Designing a minibinder against Sphaerisporangium dTMP kinase

The target was dTMP kinase from Sphaerisporangium, an enzyme that phosphorylates thymidine monophosphate. The site combined a largely hydrophobic helical surface, bordered by arginines, with a long neighbouring loop.

Target sequence: MTDFSVLLGPDYVGKTTVLRELAERGVNVAACDDARFPVLGALRLLWLGEVLPELGRRYSRTMAMAVLNPLVVHLRDQVELLAADGPVVVDSYYYKLLAKLRMADALAVGTASAWRELPRPSRVVFLDADPECTWARTHDGADLNPLEHYGRRPTREAFVRYQRDLRAHLLNTASGVPLTVVDATADLDSVVAAVEAALGVRVPQGQPA

Starting binder, 68 residues: NIMGYTDEDFKSPEFREYVKEYAENEAKKGKKGNVLAAKLVLDFAENGSDSDSRFRLMMAFFFMMFFS

Backbone model:
Amino acid sequence: MTDFSVLLGPDYVGKTTVLRELAERGVNVAACDDARFPVLGALRLLWLGEVLPELGRRYSRTMAMAVLNPLVVHLRDQVELLAADGPVVVDSYYYKLLAKLRMADALAVGTASAWRELPRPSRVVFLDADPECTWARTHDGADLNPLEHYGRRPTREAFVRYQRDLRAHLLNTASGVPLTVVDATADLDSVVAAVEAALGVRVPQGQPA
Amino acid sequence: NIMGYTDEDFKSPEFREYVKEYAENEAKKGKKGNVLAAKLVLDFAENGSDSDSRFRLMMAFFFMMFFS
């Protein structure tokens, strides 16, 4: 089976920046918003522009929810395509989506079981930071969206409570996969190096088998 | 409720202003999908009263999340 890793973490831990640095260093990144694979962006715009506005008229909830499967399954297909060219890291896989669906009490029957049949990663690298520390990256909440905090306003307390719950859900959802925690409060170069080491993407010279 | 919000929260003037500001900022960034999703959230605030409108709201949030 194809060997791949997942990079996971709560919001504002720097995951996007780390993924860009890994890609510059030759690591293949599988992600939903990749210009090489435009199908997911097209589906997103079609759902937001047609299916969801016509929900209950032209389209059922079953139709609307069906888009979550290609969102997840296409990440598996990216892994299989990219693995021929070297190591692959997947941005969140289905784990973050599943965690947030659970937090919203919106997980449809059968969804989780279907996604658990997808290929299992060899490892998860978890970018971890205390949300009291990462609050500074939100520009006093100005950059937050409603799925990154509790309550009506993006306050520090609302953000911190949400991100701690998200962390717990992410770890639970990814249970059963070998996991390495990386302290995301360190400087960027140190974080990237720790992630590379955890991914095993640097070729060790003379490494015993 | 959705993500710890109630229907009353999603319809409040404070939340509506927050979503409008978000949409304006995302439009400046060229994030077309986030703008469309924000419009669905605002539509719930204006017109939402049933389980289909709540479901639409939930899906709009997940498209913000999954592609943000």

The binder's fourth helix lay along the target's helices, while its N-terminal region and second helix met the target loop from Leu144 to Pro154. Every structure and binding effect described here was inferred by computation, not observed. Each variant was compared with the parent, the best design at that point.

With binder Phe61 changed to Leu, the complex was predicted to be more stable. Both side chains rested against target Pro146 and Leu147 from the fourth helix. The unchanged contacts did not explain the gain, though leucine may have fitted the loop more comfortably than a rigid ring. This variant became the parent.

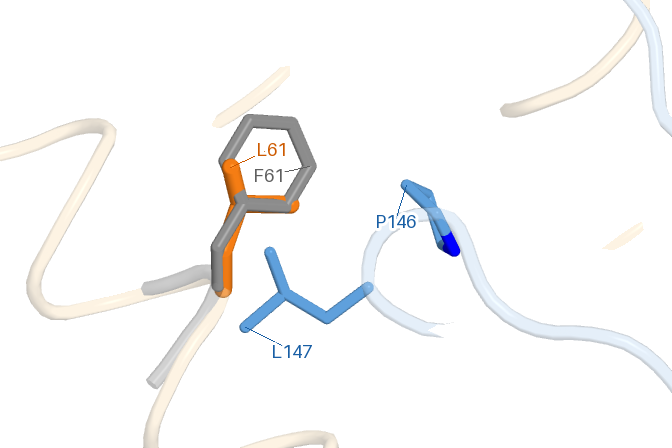
Phe61 to Leu beside target Pro146 and Leu147, with the old side chain gray, the new one orange and target residues blue. Only one of the repeated predictions is pictured each time, with dashes for its possible hydrogen bonds; the text goes by what most predictions agree on, which may be fewer bonds.

For Gly4 to Ile, in the binder's N-terminal loop, the computed verdict was stabilizing. Glycine had only grazed target Gly151, whereas isoleucine lay against target Tyr150 and Tyr162. A branched hydrocarbon suits aromatic surfaces and may also have stiffened the loop. The mutation was carried forward with Leu61 as the new parent.

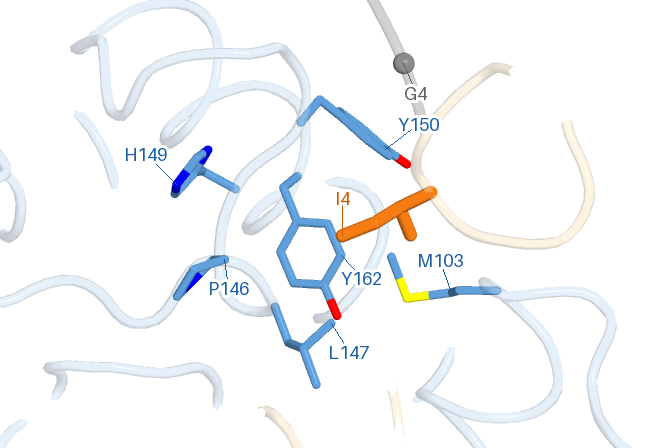
Gly4 to Ile near target Tyr150 and Tyr162, with the old binder laid onto the new pose.

The Ser51 to Pro change seemed to do nothing to predicted binding. Early in the binder's fourth helix, serine had hydrogen-bonded to target Arg61, which proline scarcely reached. That bond appeared dispensable, perhaps because binder Asp52 also engaged the arginine. The parent was kept.

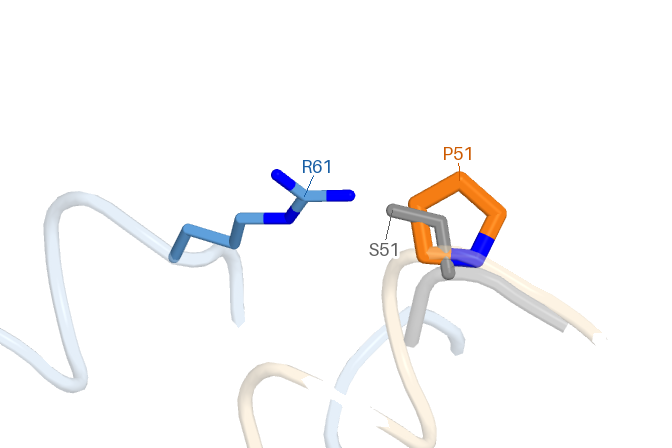
Ser51 to Pro beside target Arg61.

Upon mutation of Gly33 to Glu in the binder's third helix, the modelled complex formed about as readily. Glycine had brushed target Arg44, Leu45 and Leu48. Glutamate leaned on Leu45 but made no salt bridge with Arg44, so its charge apparently added little. It was not adopted.

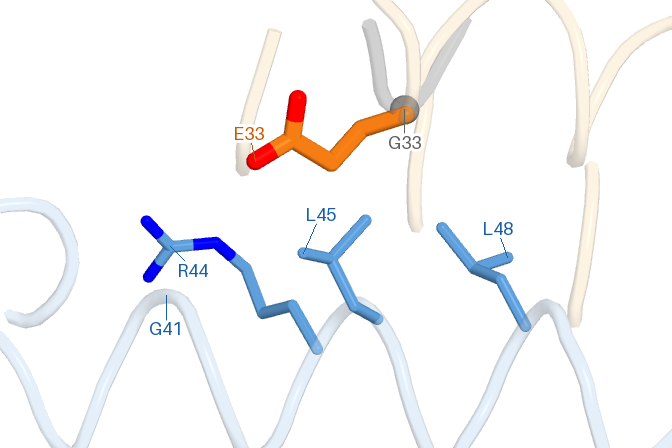
Gly33 to Glu near target Arg44, Leu45 and Leu48.

When Met3 to Gly was introduced into the binder's N-terminal loop, predicted binding weakened. Methionine's contact with target Ala104 gave way to a hydrogen bond between the two backbones. Lost nonpolar surface and a floppier loop may have outweighed that bond.

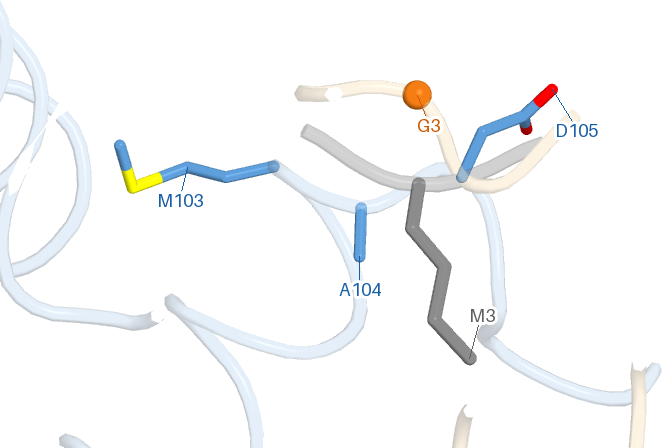
Met3 to Gly near target Met103, Ala104 and Asp105.

Assuming the binder acquired Met65 to Lys, the complex was expected to be about as stable as before. This fourth-helix methionine had touched target Lys100, Asn145, Leu147 and Glu148. Lysine gave up Lys100 and Leu147 but formed a salt bridge with Glu148, apparently an even trade. The parent stayed.

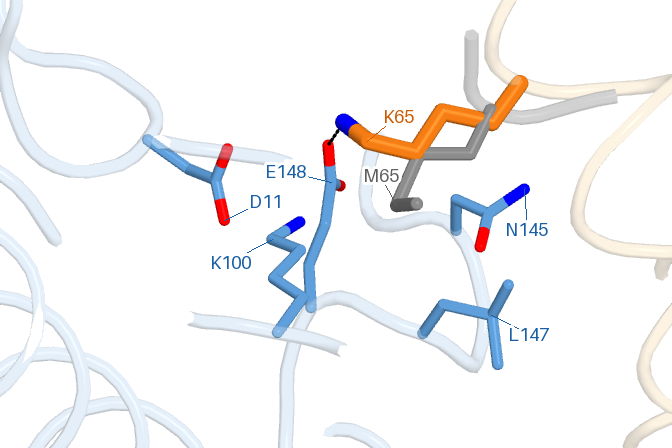
Met65 to Lys among target Lys100, Asn145, Leu147 and Glu148.

Ile2 to Pro, at the binder's N-terminus, was computed to be strongly destabilizing for binding. Isoleucine had made only glancing contact with target Ala104, and proline had no steady partner. So small a loss did not explain the result, although proline may have distorted the loop carrying binder Met3 and Ile4.

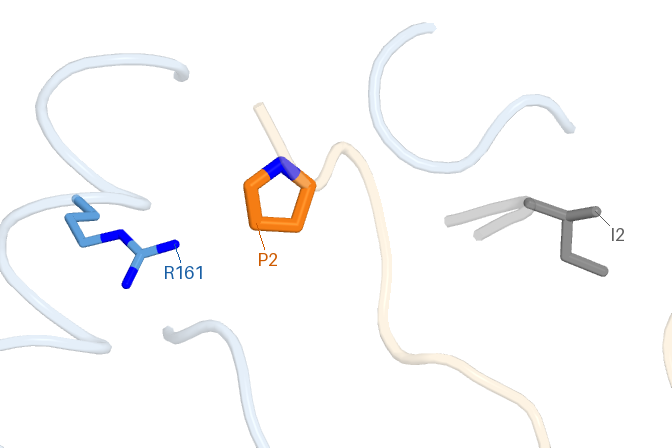
Ile2 to Pro near target Arg161, with the old binder laid onto the new pose.

The Leu36 to Val change in the binder's third helix seemed to hurt predicted binding. Both residues met target Leu48, but valine is shorter and less suited to helices. It may have shifted the fit, since binder Phe62 also lost contact with target Leu68 and Leu71.

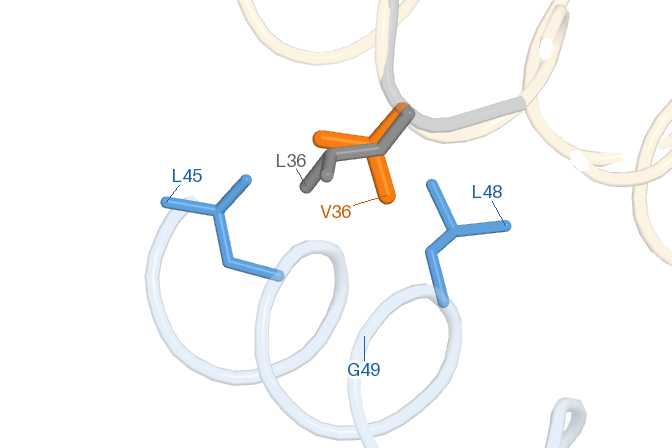
Leu36 to Val near target Leu45, Leu48 and Gly49.

Upon mutation of Phe66 to Asp, the modelled complex formed far less readily. The ring, near the end of the binder's fourth helix, had sat against target Leu97. Aspartate found no lasting contact, even with target Lys100 nearby. The likely costs were lost hydrophobic contact and a charge in greasy surroundings.

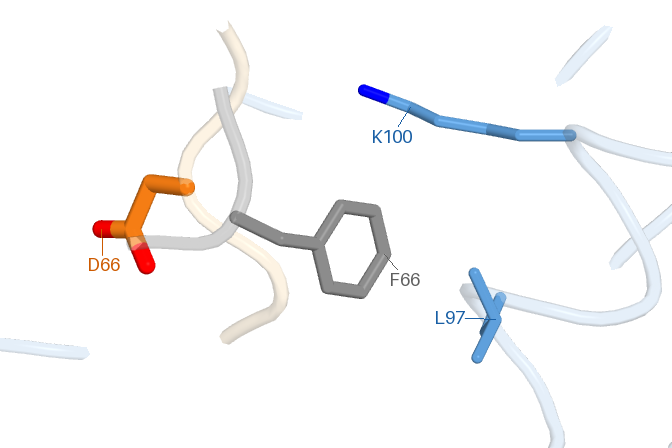
Phe66 to Asp near target Leu97 and Lys100.

With Tyr22 to Phe introduced into the binder's second helix, predicted binding stayed about the same. The ring still lay on target Asn145 and Pro146, although the hydrogen bond to Asn145 disappeared. The hydroxyl therefore seemed to contribute little. The parent retained tyrosine.

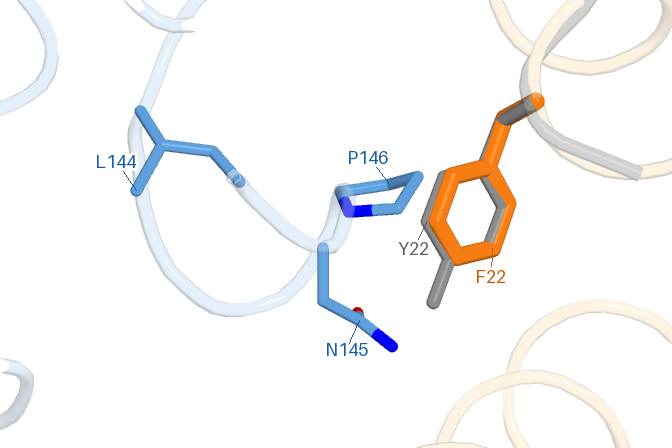
Tyr22 to Phe beside target Asn145 and Pro146.

Once the binder acquired Asp52 to Tyr in its fourth helix, the complex was predicted to be much less stable. Tyrosine kept the contact with target Leu55 and added Gly56, but lost aspartate's salt bridge to target Arg61. Charge pairing seemed to matter more here than added surface, though the ring's bulk may also have interfered.

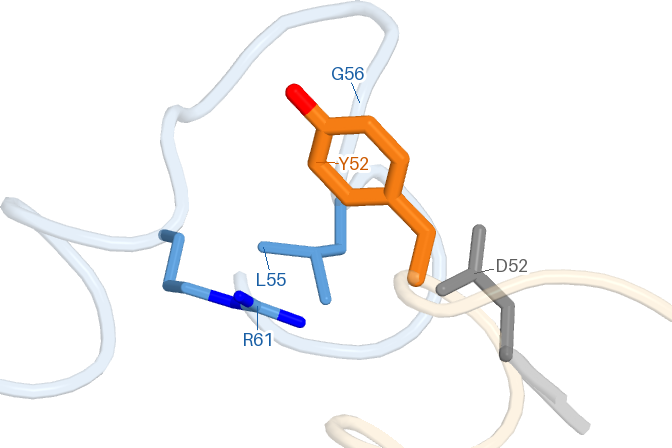
Asp52 to Tyr near target Leu55, Gly56 and Arg61.

For binder Phe66 to Pro, the computed verdict was strongly destabilizing. Like aspartate, proline lost target Leu97 and gained no steady partner. Proline can disrupt a helix, but the result shared by these unlike residues suggested that the large hydrophobic side chain was what was missed.

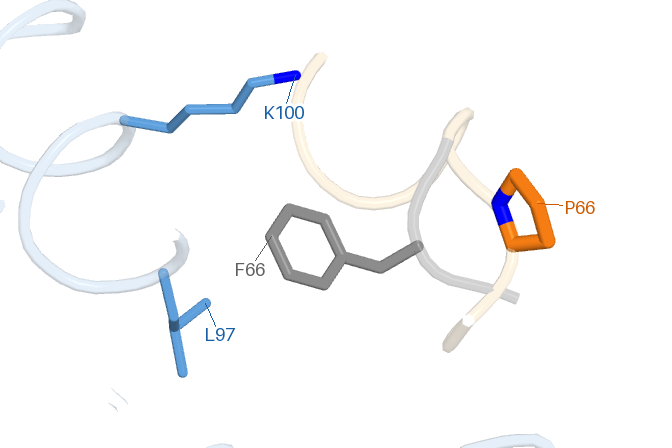
Phe66 to Pro near target Leu97 and Lys100.

The Phe15 to Ala change in the binder's second helix appeared to harm modelled binding. Alanine still touched target Arg152, but offered far less surface than the ring, and binder Asp9 lost its salt bridge to that arginine. Phenylalanine may have helped hold this arrangement together.

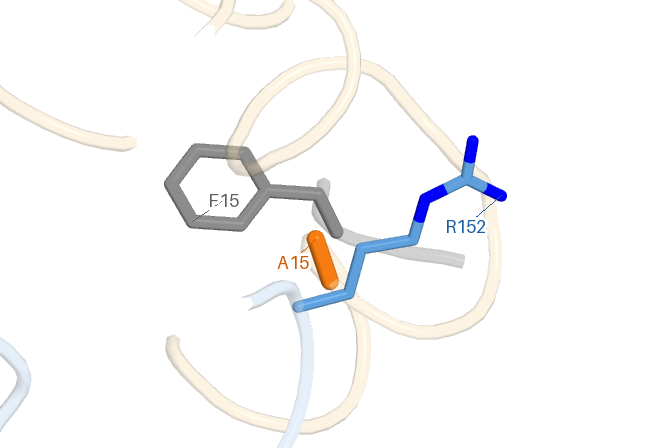
Phe15 to Ala beside target Arg152.

Upon mutation of Tyr18 to Leu, also in the binder's second helix, the predicted complex formed about as readily. Leucine kept target Pro146 and Pro154 but lost Arg153 and His149, including the hydrogen bond to the histidine. Nonpolar contact with the prolines seemed sufficient. The parent was unchanged.

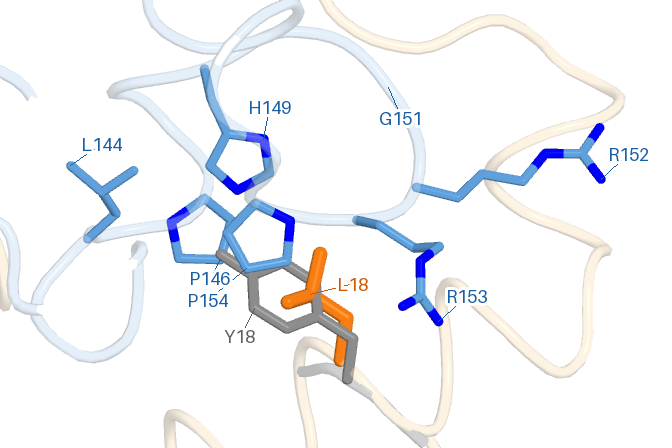
Tyr18 to Leu among target Pro146, His149, Arg153 and Pro154.

When Leu61 to Asn was introduced into the binder, predicted binding weakened sharply. Asparagine still touched target Leu147 and hydrogen-bonded to Lys100, but lost Pro146 and the backbone hydrogen bond to Asn145. Since both phenylalanine and leucine had covered Pro146, the position appeared to need a nonpolar side chain.

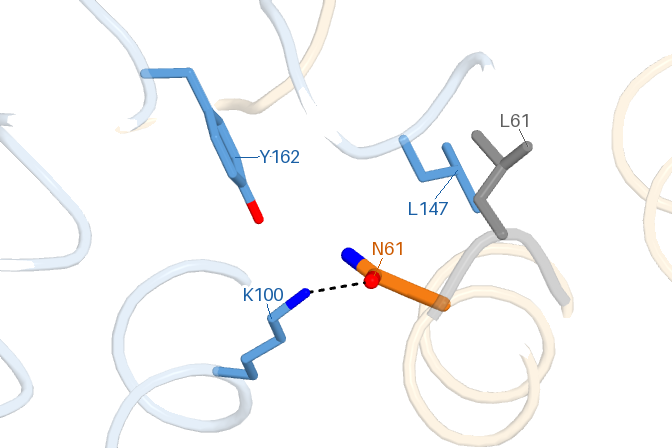
Leu61 to Asn near target Lys100, Leu147 and Tyr162, with the old binder laid onto the new pose.

With binder Arg56 changed to Glu, the complex was expected to be far less stable. From the fourth helix, arginine had lain along target Leu52 and Leu55 and hydrogen-bonded to their backbones. Glutamate kept only the Leu55 contact. It is shorter and cannot donate hydrogen bonds to backbone carbonyls, which probably explained the loss.

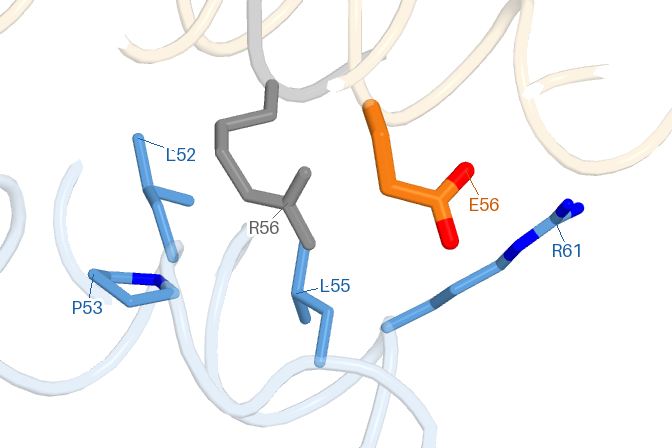
Arg56 to Glu near target Leu52 and Leu55.

Phe63 to Val, in the binder's fourth helix, was computed to be severely destabilizing for binding. The ring had nestled among target Arg44, Trp47, Leu48, Leu52 and Val67. Valine no longer reached Leu52 or Val67, probably leaving the pocket underfilled.

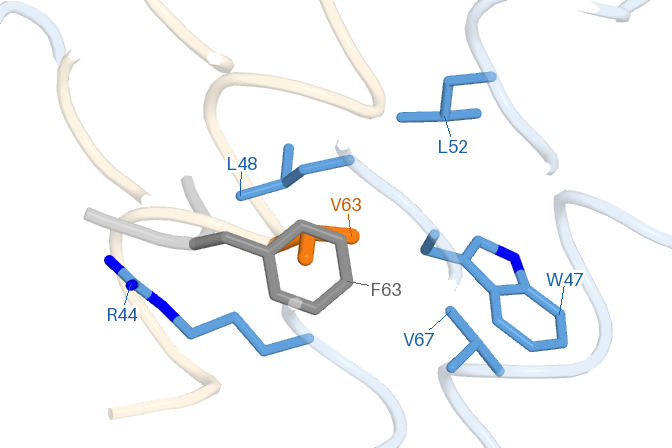
Phe63 to Val among target Arg44, Trp47, Leu48, Leu52 and Val67.

The best design overall carried Phe61 to Leu and Gly4 to Ile. It was predicted to bind far better than the starting binder, with a confidently modelled interface.

Final binder: NIMIYTDEDFKSPEFREYVKEYAENEAKKGKKGNVLAAKLVLDFAENGSDSDSRFRLMMALFFMMFFS

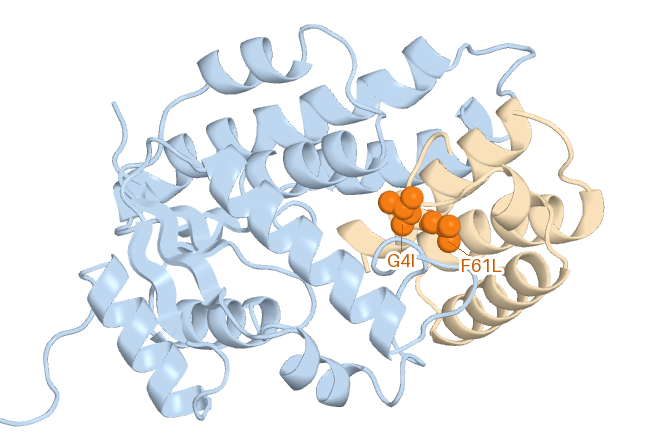
The whole final complex, with the target pale blue, the binder pale orange and side chains that differ from the start as orange spheres.

The predictions favored a binder anchored by a hydrophobic fourth helix, with large side chains at Phe63, in the pocket by target Trp47 and Val67, and at Phe66, against target Leu97. At position 61 they preferred leucine over target Pro146 and Leu147. Binder Phe55, Phe62 and Phe67 also lined this face but were not varied. At its edge, the predictions favored an acid at binder position 52 for target Arg61, and a long hydrogen-bond donor at 56 for the target's backbone.

Elsewhere they favored Ile4 against the target's tyrosines and full-sized nonpolar side chains at binder Met3, Phe15 and Leu36. Binder positions 18, 22, 33, 51 and 65 each tolerated the one substitution tried. The changes to avoid, by these predictions, were shrinking the hydrophobic anchors, making positions 61 or 66 polar, removing the charge at 52 or reversing it at 56, and placing proline at 2 or 66.